# Fitting a helical minibinder to ribosomal protein bL17

A tyrosine, set among aliphatic side chains and ringed by charged ones, marked the site on the large ribosomal subunit protein bL17 of *Desulforudis audaxviator*. Facing it was a 70-residue, three-helix minibinder. All structures and binding effects described here came from computation, not experiment.

Target sequence: MGYRRLGLRSDHRRAMLRNMVTSLIKEERITTTETRAKEVRSIAEKMVTLAKRGDLAARRQVSEYLFDEEAAKKLFNTVAARYKDRPGGYTRIVKVGFRRGDAAPMVILELV

Starting binder: DEELAEMLEELKEALLEMAEETEDPDIRERLLETAEAAEEALESGDEVDLMMAYDIAQNLYEKVEEMEEQ

Co-folded model of the target and the binder:
């Protein structure tokens, strides 16, 4: 029995997003294009919500998404505690200019 | 979006079949939990929910499949 796999391009995109979410949790700020930042923000905020829940199912889901054990520990032990009383809005996007080659809008995405 | 949802539905069903065949209760519980999360994502229809659920489900399915091949 099997399932249809998404294509290699989709696999690469999902891996990139996972790595960026990991970096955001570990470094608490990353520089990227505005479009990517909005995608990473959506995922990161859902990850924080899971970490605030903190039960076994949440830990399993985070573990299956984030491959970095240190990032997962920080998410549950530090980040979730930091936002315990905040109902949402755990990140912000700050515009910082444009990338030279293609003029892509660049931003800093950071934990608040 | 629509393609991602169809593929997630198929993966969810594959997880449920795997759970019926798996003898390890811890693995069965993880498969069922993941299938439930996939169903929640399908009900919400949010693209980020679908993408995350697909990643989580795919990783679990392939890990269990590798274990059963040994």
């Amino acid at each position: 029995m099997g399932y249809r796999r998404l294509g290699l391009r989709s696999d690469h995109r999902r891996a990139m997003l996972r790595n960026m979410v990991t970096s955001l949790i570990k470094e608490e700020r990353i520089t990227t294009t505005e479009t990517r930042a909005k995608e990473v923000r959506s995922i990161a905020e859902k990850m924080v919500t899971l970490a605030k829940r903190g039960d076994l199912a949440a830990r399993r889901q985070v573990s299956e998404y984030l491959f970095d054990e240190e990032a997962a520990k920080k998410l549950f032990n530090t980040v979730a505690a930091r936002y315990k009383d905040r109902p949402g809005g755990y990140t912000r996007i700050v515009k910082v200019g444009f990338r030279r080659g293609d003029a892509a809008p660049m931003v800093i995405l950071e934990l608040v | 979006d629509e393609e991602l949802a169809e593929m997630l539905e198929e993966l969810k069903e594959a997880l449920l079949e795997m759970a019926e065949e798996t003898e390890d209760p811890d693995i069965r519980e993880r498969l069922l939990e993941t299938a439930e999360a996939a169903e929640e994502a399908l009900e919400s229809g949010d693209e980020v929910d679908l993408m995350m659920a697909y990643d989580i489900a795919q990783n679990l399915y392939e890990k269990v499949e590798e274990m059963e091949e040994q």

That tyrosine, target Y65, initially met D55 and I56 of the binder's third helix. The second helix faced target R60, and the first lay along the target's N-terminal segment. Each trial altered the best design so far, the incumbent, and was compared with it.

## Around target R60, Q61 and E64

Trial 1, A37L, scored about level with the starting design. The alanine in binder helix 2 had only grazed target Q61, whereas leucine packed against it. However, binder D26 lost its salt bridge to target R60, and binder M51 came away from target I43, perhaps cancelling the gain. The change was not kept.

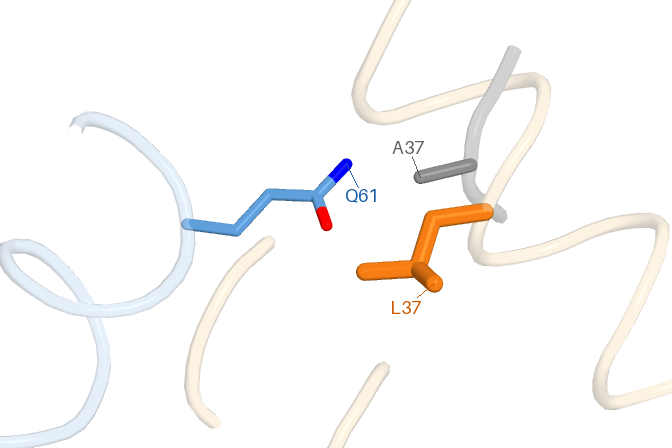
Binder A37L beside target Q61, with the old side chain gray, the new one orange and the target blue. Each close-up shows one of several predicted models, with close polar atoms joined by dashes; the description keeps to bonds found in a majority of the models.

Trial 2 combined E10I+L11M+R30K+D46V and scored far below the incumbent. Binder E10, R30 and D46 had formed salt bridges with target R4, E64 and K46, respectively, while binder L11 had rested on target Y3. The variant could not be placed reliably. Removing acids opposite a basic surface was a plausible cause, though no change was isolated.

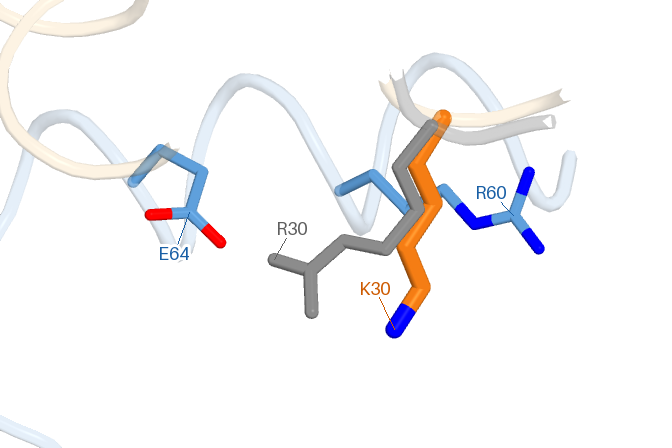
Binder R30K with target R60 and E64.

In trial 3, K63E left predicted binding essentially unchanged and was set aside. A salt bridge from helix 3 to target E64 became a close approach between acids, and binder D26 lost its pairing with target R60. Tolerance of this reversal suggested that the bridge at binder position 63 contributed little.

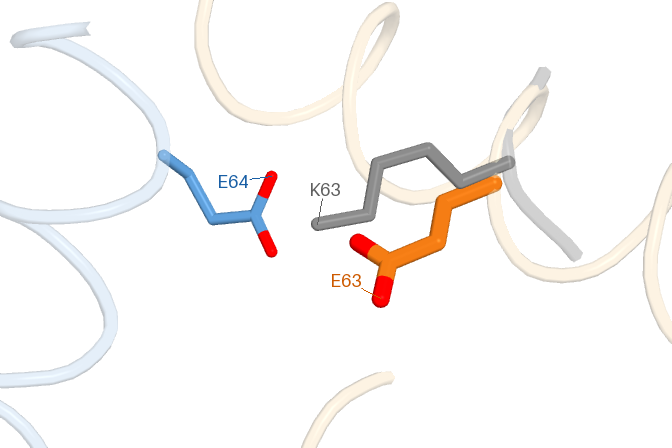
Binder K63E opposite target E64.

D26Y, in trial 4, also tied with the incumbent, which stayed. At the start of helix 2, tyrosine merely brushed target R60 where aspartate had paired with it, and binder Q58 lost a hydrogen bond to target R14. This salt bridge, too, appeared dispensable.

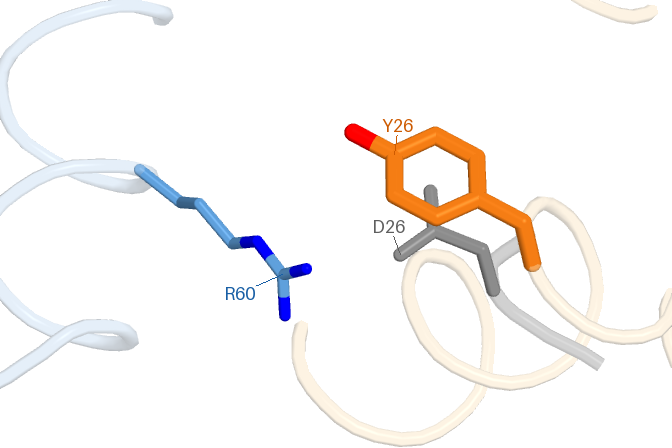
Binder D26Y near target R60.

With L60P, trial 5 was expected to give a much weaker binder. The leucine had hardly reached target E64, yet the variant had no dependable binding position. Proline lacks the amide hydrogen that helical backbones use, so it probably distorted helix 3, which supplied much of the interface.

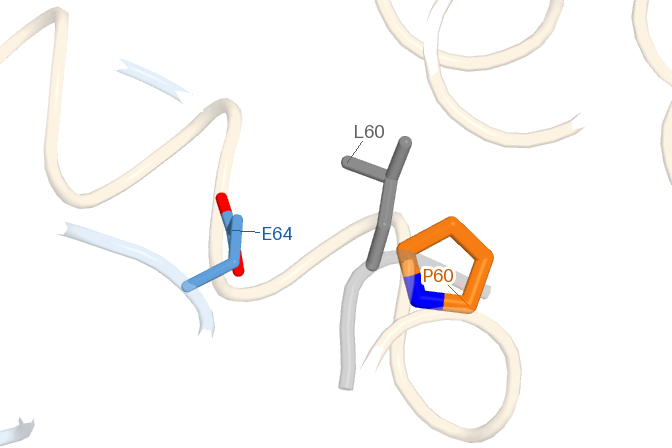
Binder L60P, laid onto the earlier design's pose, near target E64.

Trial 6, R30F, scored far above the incumbent and replaced it. The helix 2 arginine had bridged to target E64, but had also pressed its positive charge against target R60. Phenylalanine packed on both, probably relieving repulsion while offering a flat face to their long side chains. Binder T34 gained a hydrogen bond to target Q61, and binder N59 settled against target E64. Binder D26 lost its bridge to target R60, and binder Q58 its hydrogen bond to target R14.

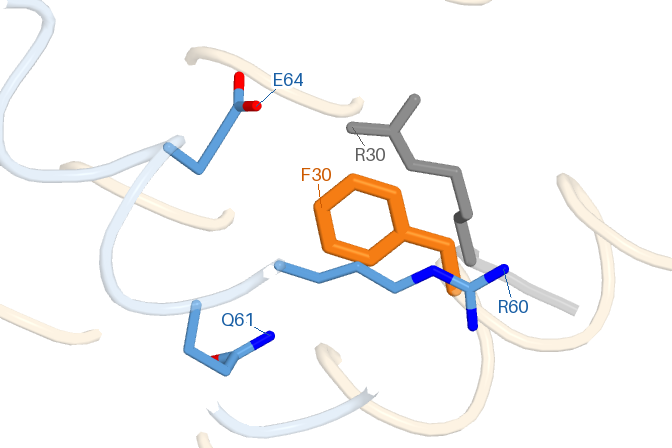
Binder R30F among target R60, Q61 and E64.

## Helix 3 and the target's N-terminal segment

Trial 7 added N59G, was expected to yield a stronger binder, and became the incumbent. The helix 3 asparagine had hydrogen-bonded to the backbone of target E64 and packed against target E64 and F67; glycine scarcely met E64. Binder D46 gained a bridge to target K46, while binder D55 exchanged its bridge to target R18 for packing. Binder L4 lost its packing on target L6, and binder Q58 its hydrogen bond to target Y3. These contacts did not readily explain the gain, especially as glycine usually destabilizes helices.

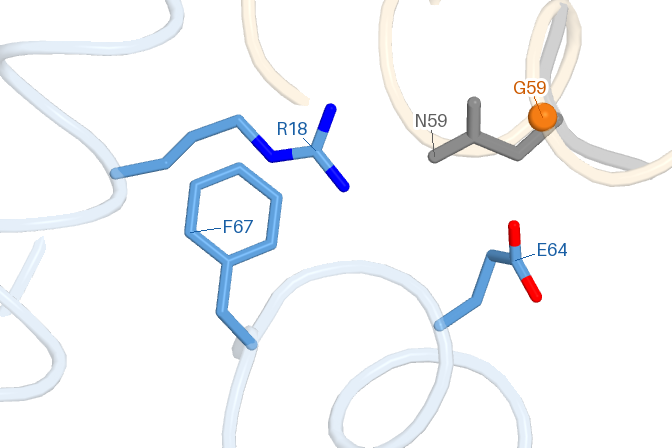
Binder N59G with target R18, E64 and F67.

L4A+A14F+D49T+E62R, trial 8, scored far below the new incumbent. In helix 1, L4 had skimmed target L6 and A14 had sat against target G2. In helix 3, D49 and E62 had paired with target K46 and R5. No credible complex emerged. Crowding by phenylalanine or the loss of complementary charges could have been responsible.

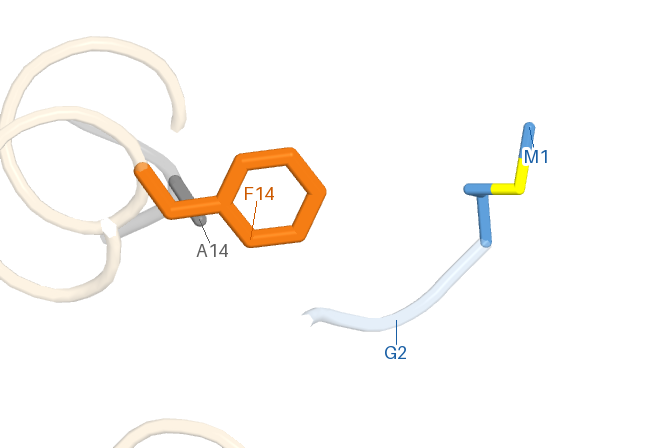
Binder A14F beside target M1 and G2.

## The surface around target Y65

Trial 9 introduced I56K, and a far weaker binder was expected. The helix 3 isoleucine had nestled against target Q61, E64 and Y65; with lysine, the placement became uncertain. Although E64 offered an opposite charge, the cost of partly burying a lysine probably outweighed any attraction.

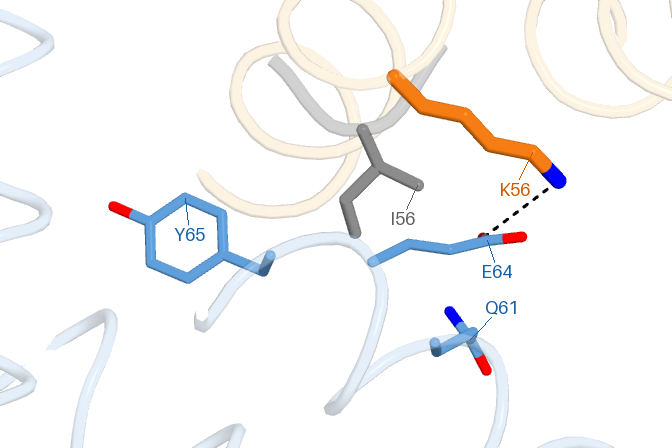
Binder I56K with target Q61, E64 and Y65.

Trial 10, A37L+M52F+L60A+K63R, scored above the incumbent, and all four changes were carried forward. Binder F52 covered the same target residues as the methionine had, I43, K46, M47 and Y65, but with a broader, more rigid side chain. Binder R63 kept the bridge to target E64 and added packing, while binder positions 37 and 60 remained marginal to the interface.

Elsewhere, binder D26 gained packing on target L56 and a backbone hydrogen bond to target R60, and binder E29 approached the like-charged target D55. Salt bridges disappeared from binder E29 and E33 to target R60, and from binder D46 to target K46. The new ring may have helped, but no single change could be credited; A37L alone had been neutral in the starting design.

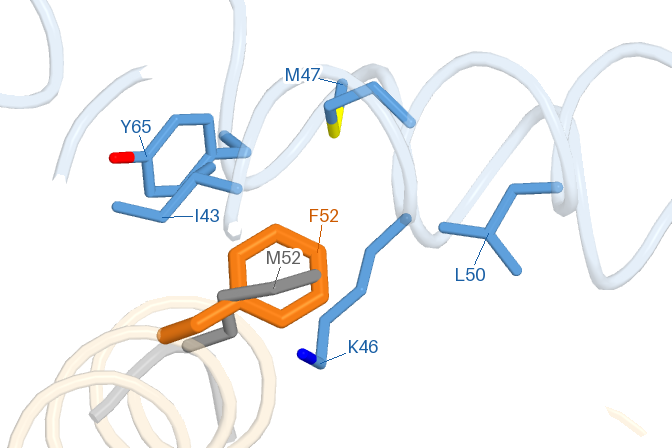
Binder M52F among target I43, K46, M47, L50 and Y65.

In trial 11, D26E+F30D+E33D+I56D scored far below the incumbent. Binder D26, F30 and E33 had lain along target L56, A57, R60 and Q61, with binder I56 against target Q61 and Y65. The variant found no convincing placement. Acids might seem suited to a basic target, but at binder positions 30 and 56 they replaced hydrophobic packing, the likeliest source of the loss.

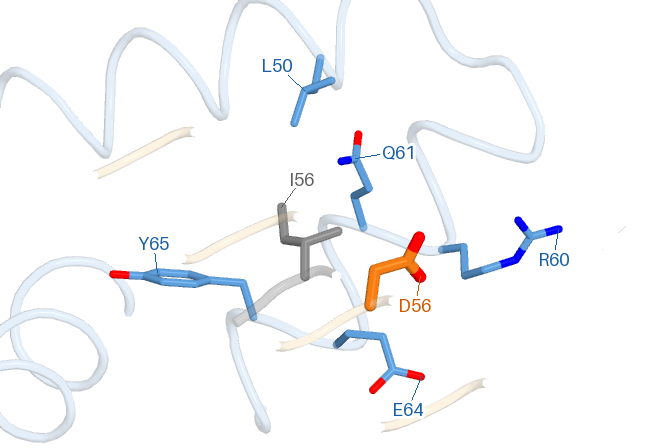
Binder I56D with target L50, R60, Q61, E64 and Y65.

The F52I variant of trial 12 was expected to be a much weaker binder. Isoleucine still met target I43 and K46 but no longer reached M47 or Y65. Binder V48 shifted from target E39 to S42 and K46, and binder M51 left target R13. Hydrophobicity alone seemed insufficient here: methionine and phenylalanine had both spanned a patch that the shorter, β-branched residue could not.

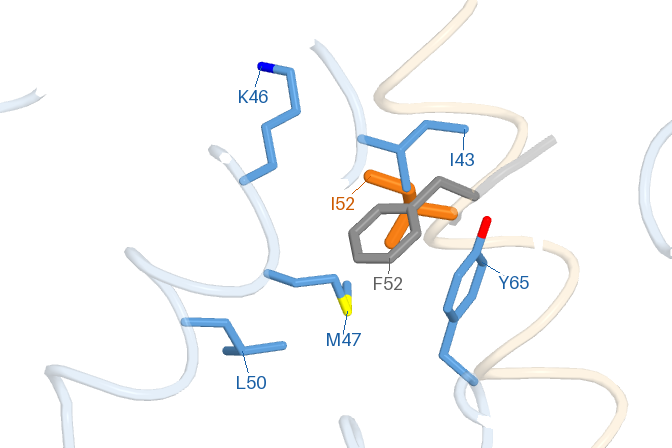
Binder F52I facing target I43, K46, M47, L50 and Y65.

## The binder's N-terminus and the length of helix 3

Trial 13, E3F, made no appreciable difference to predicted binding and was not retained. Neither side chain, near the start of helix 1, made lasting contact with the target, so the ring presumably had nothing to cover.

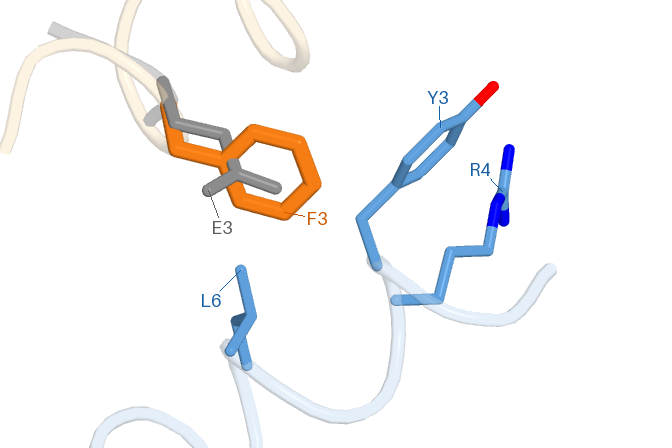
Binder E3F with target Y3, R4 and L6.

E47D scored on a par with the incumbent in trial 14, and glutamate stayed. Both acids, at the start of helix 3, formed a salt bridge with target R13, whose flexibility probably absorbed the difference in length.

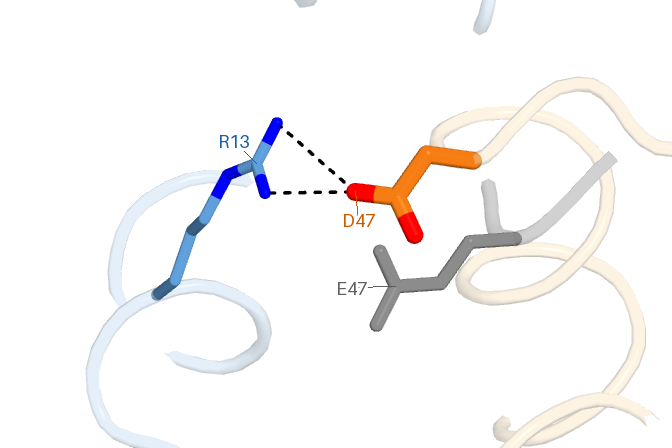
Binder E47D opposite target R13.

Trial 15 brought together E3F+I27W+D49Q+G59H and scored far below the incumbent. Binder F3 still had no steady partner, while W27 leaned on target R60, which isoleucine had only skimmed. Binder Q49 traded the bridge to target K46 for hydrogen bonds to target S42, and binder H59 recovered asparagine's former contacts with target E64 and F67. Binder E40 also paired with target K46, and binder Q58 packed on target Y3. The added contacts did not explain the drop. Losing the acid or refilling position 59 may have hurt, but neither was tested alone.

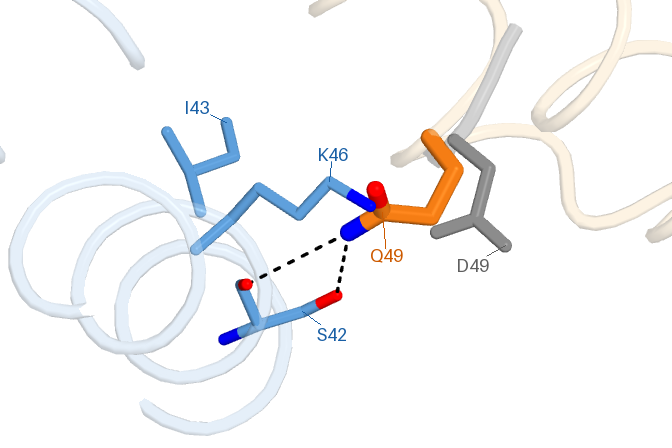
Binder D49Q beside target S42, I43 and K46.

For I56S, trial 16, the expectation was a far weaker binder. Isoleucine had packed against target Q61 and Y65, whereas serine only grazed target E64 and Y65. Binder T34 lost its hydrogen bond to target Q61, and binder E29 moved away from target D55. Since neutral serine also fared badly, lost hydrophobic bulk offered a common explanation for all the substitutions at binder position 56.

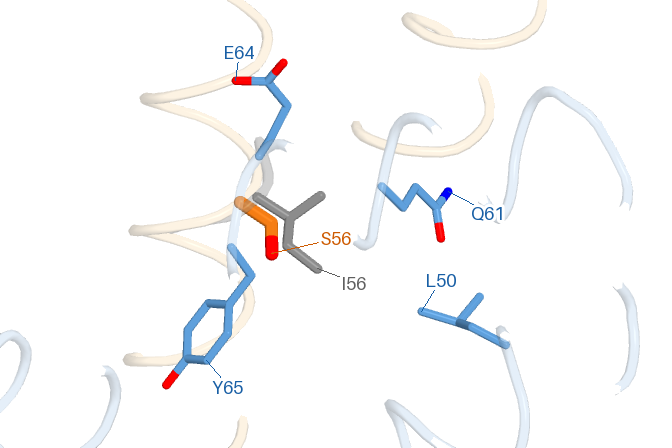
Binder I56S with target L50, Q61, E64 and Y65.

## The whole interface

The best design came from trial 10 and carried R30F+A37L+M52F+N59G+L60A+K63R. It scored far above the start, with a confidently predicted interface.

Final binder: DEELAEMLEELKEALLEMAEETEDPDIREFLLETAELAEEALESGDEVDLMFAYDIAQGAYERVEEMEEQ

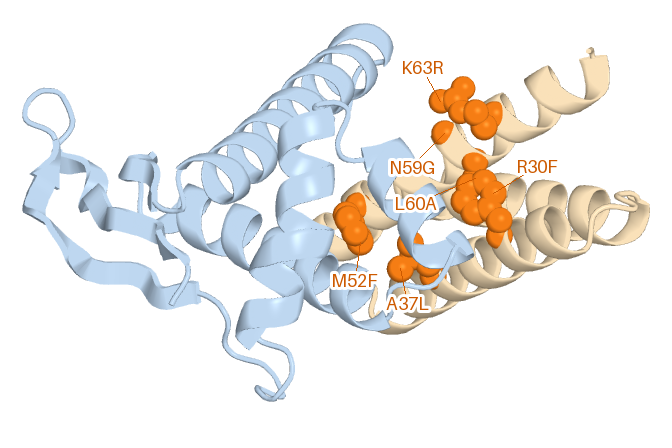
The final complex, with the target pale blue, the binder pale orange and side chains that differ from the start as orange spheres.

The predictions favored hydrophobic anchors at three binder positions: an aromatic ring at 30 against target R60 and Q61, a side chain at 52 long enough to reach target M47 and Y65, and isoleucine at 56 against target Q61 and Y65. Around them, binder acids met target bases: E47 with R13, D49 with K46, and D55 with R14 and R18, although their individual worth was not established. Glycine was preferred to asparagine at binder position 59, while 47 accepted either acid and 63 either charge. The predictions disfavored charged or small polar residues at the anchors, a shorter branched side chain at 52, and proline within helix 3.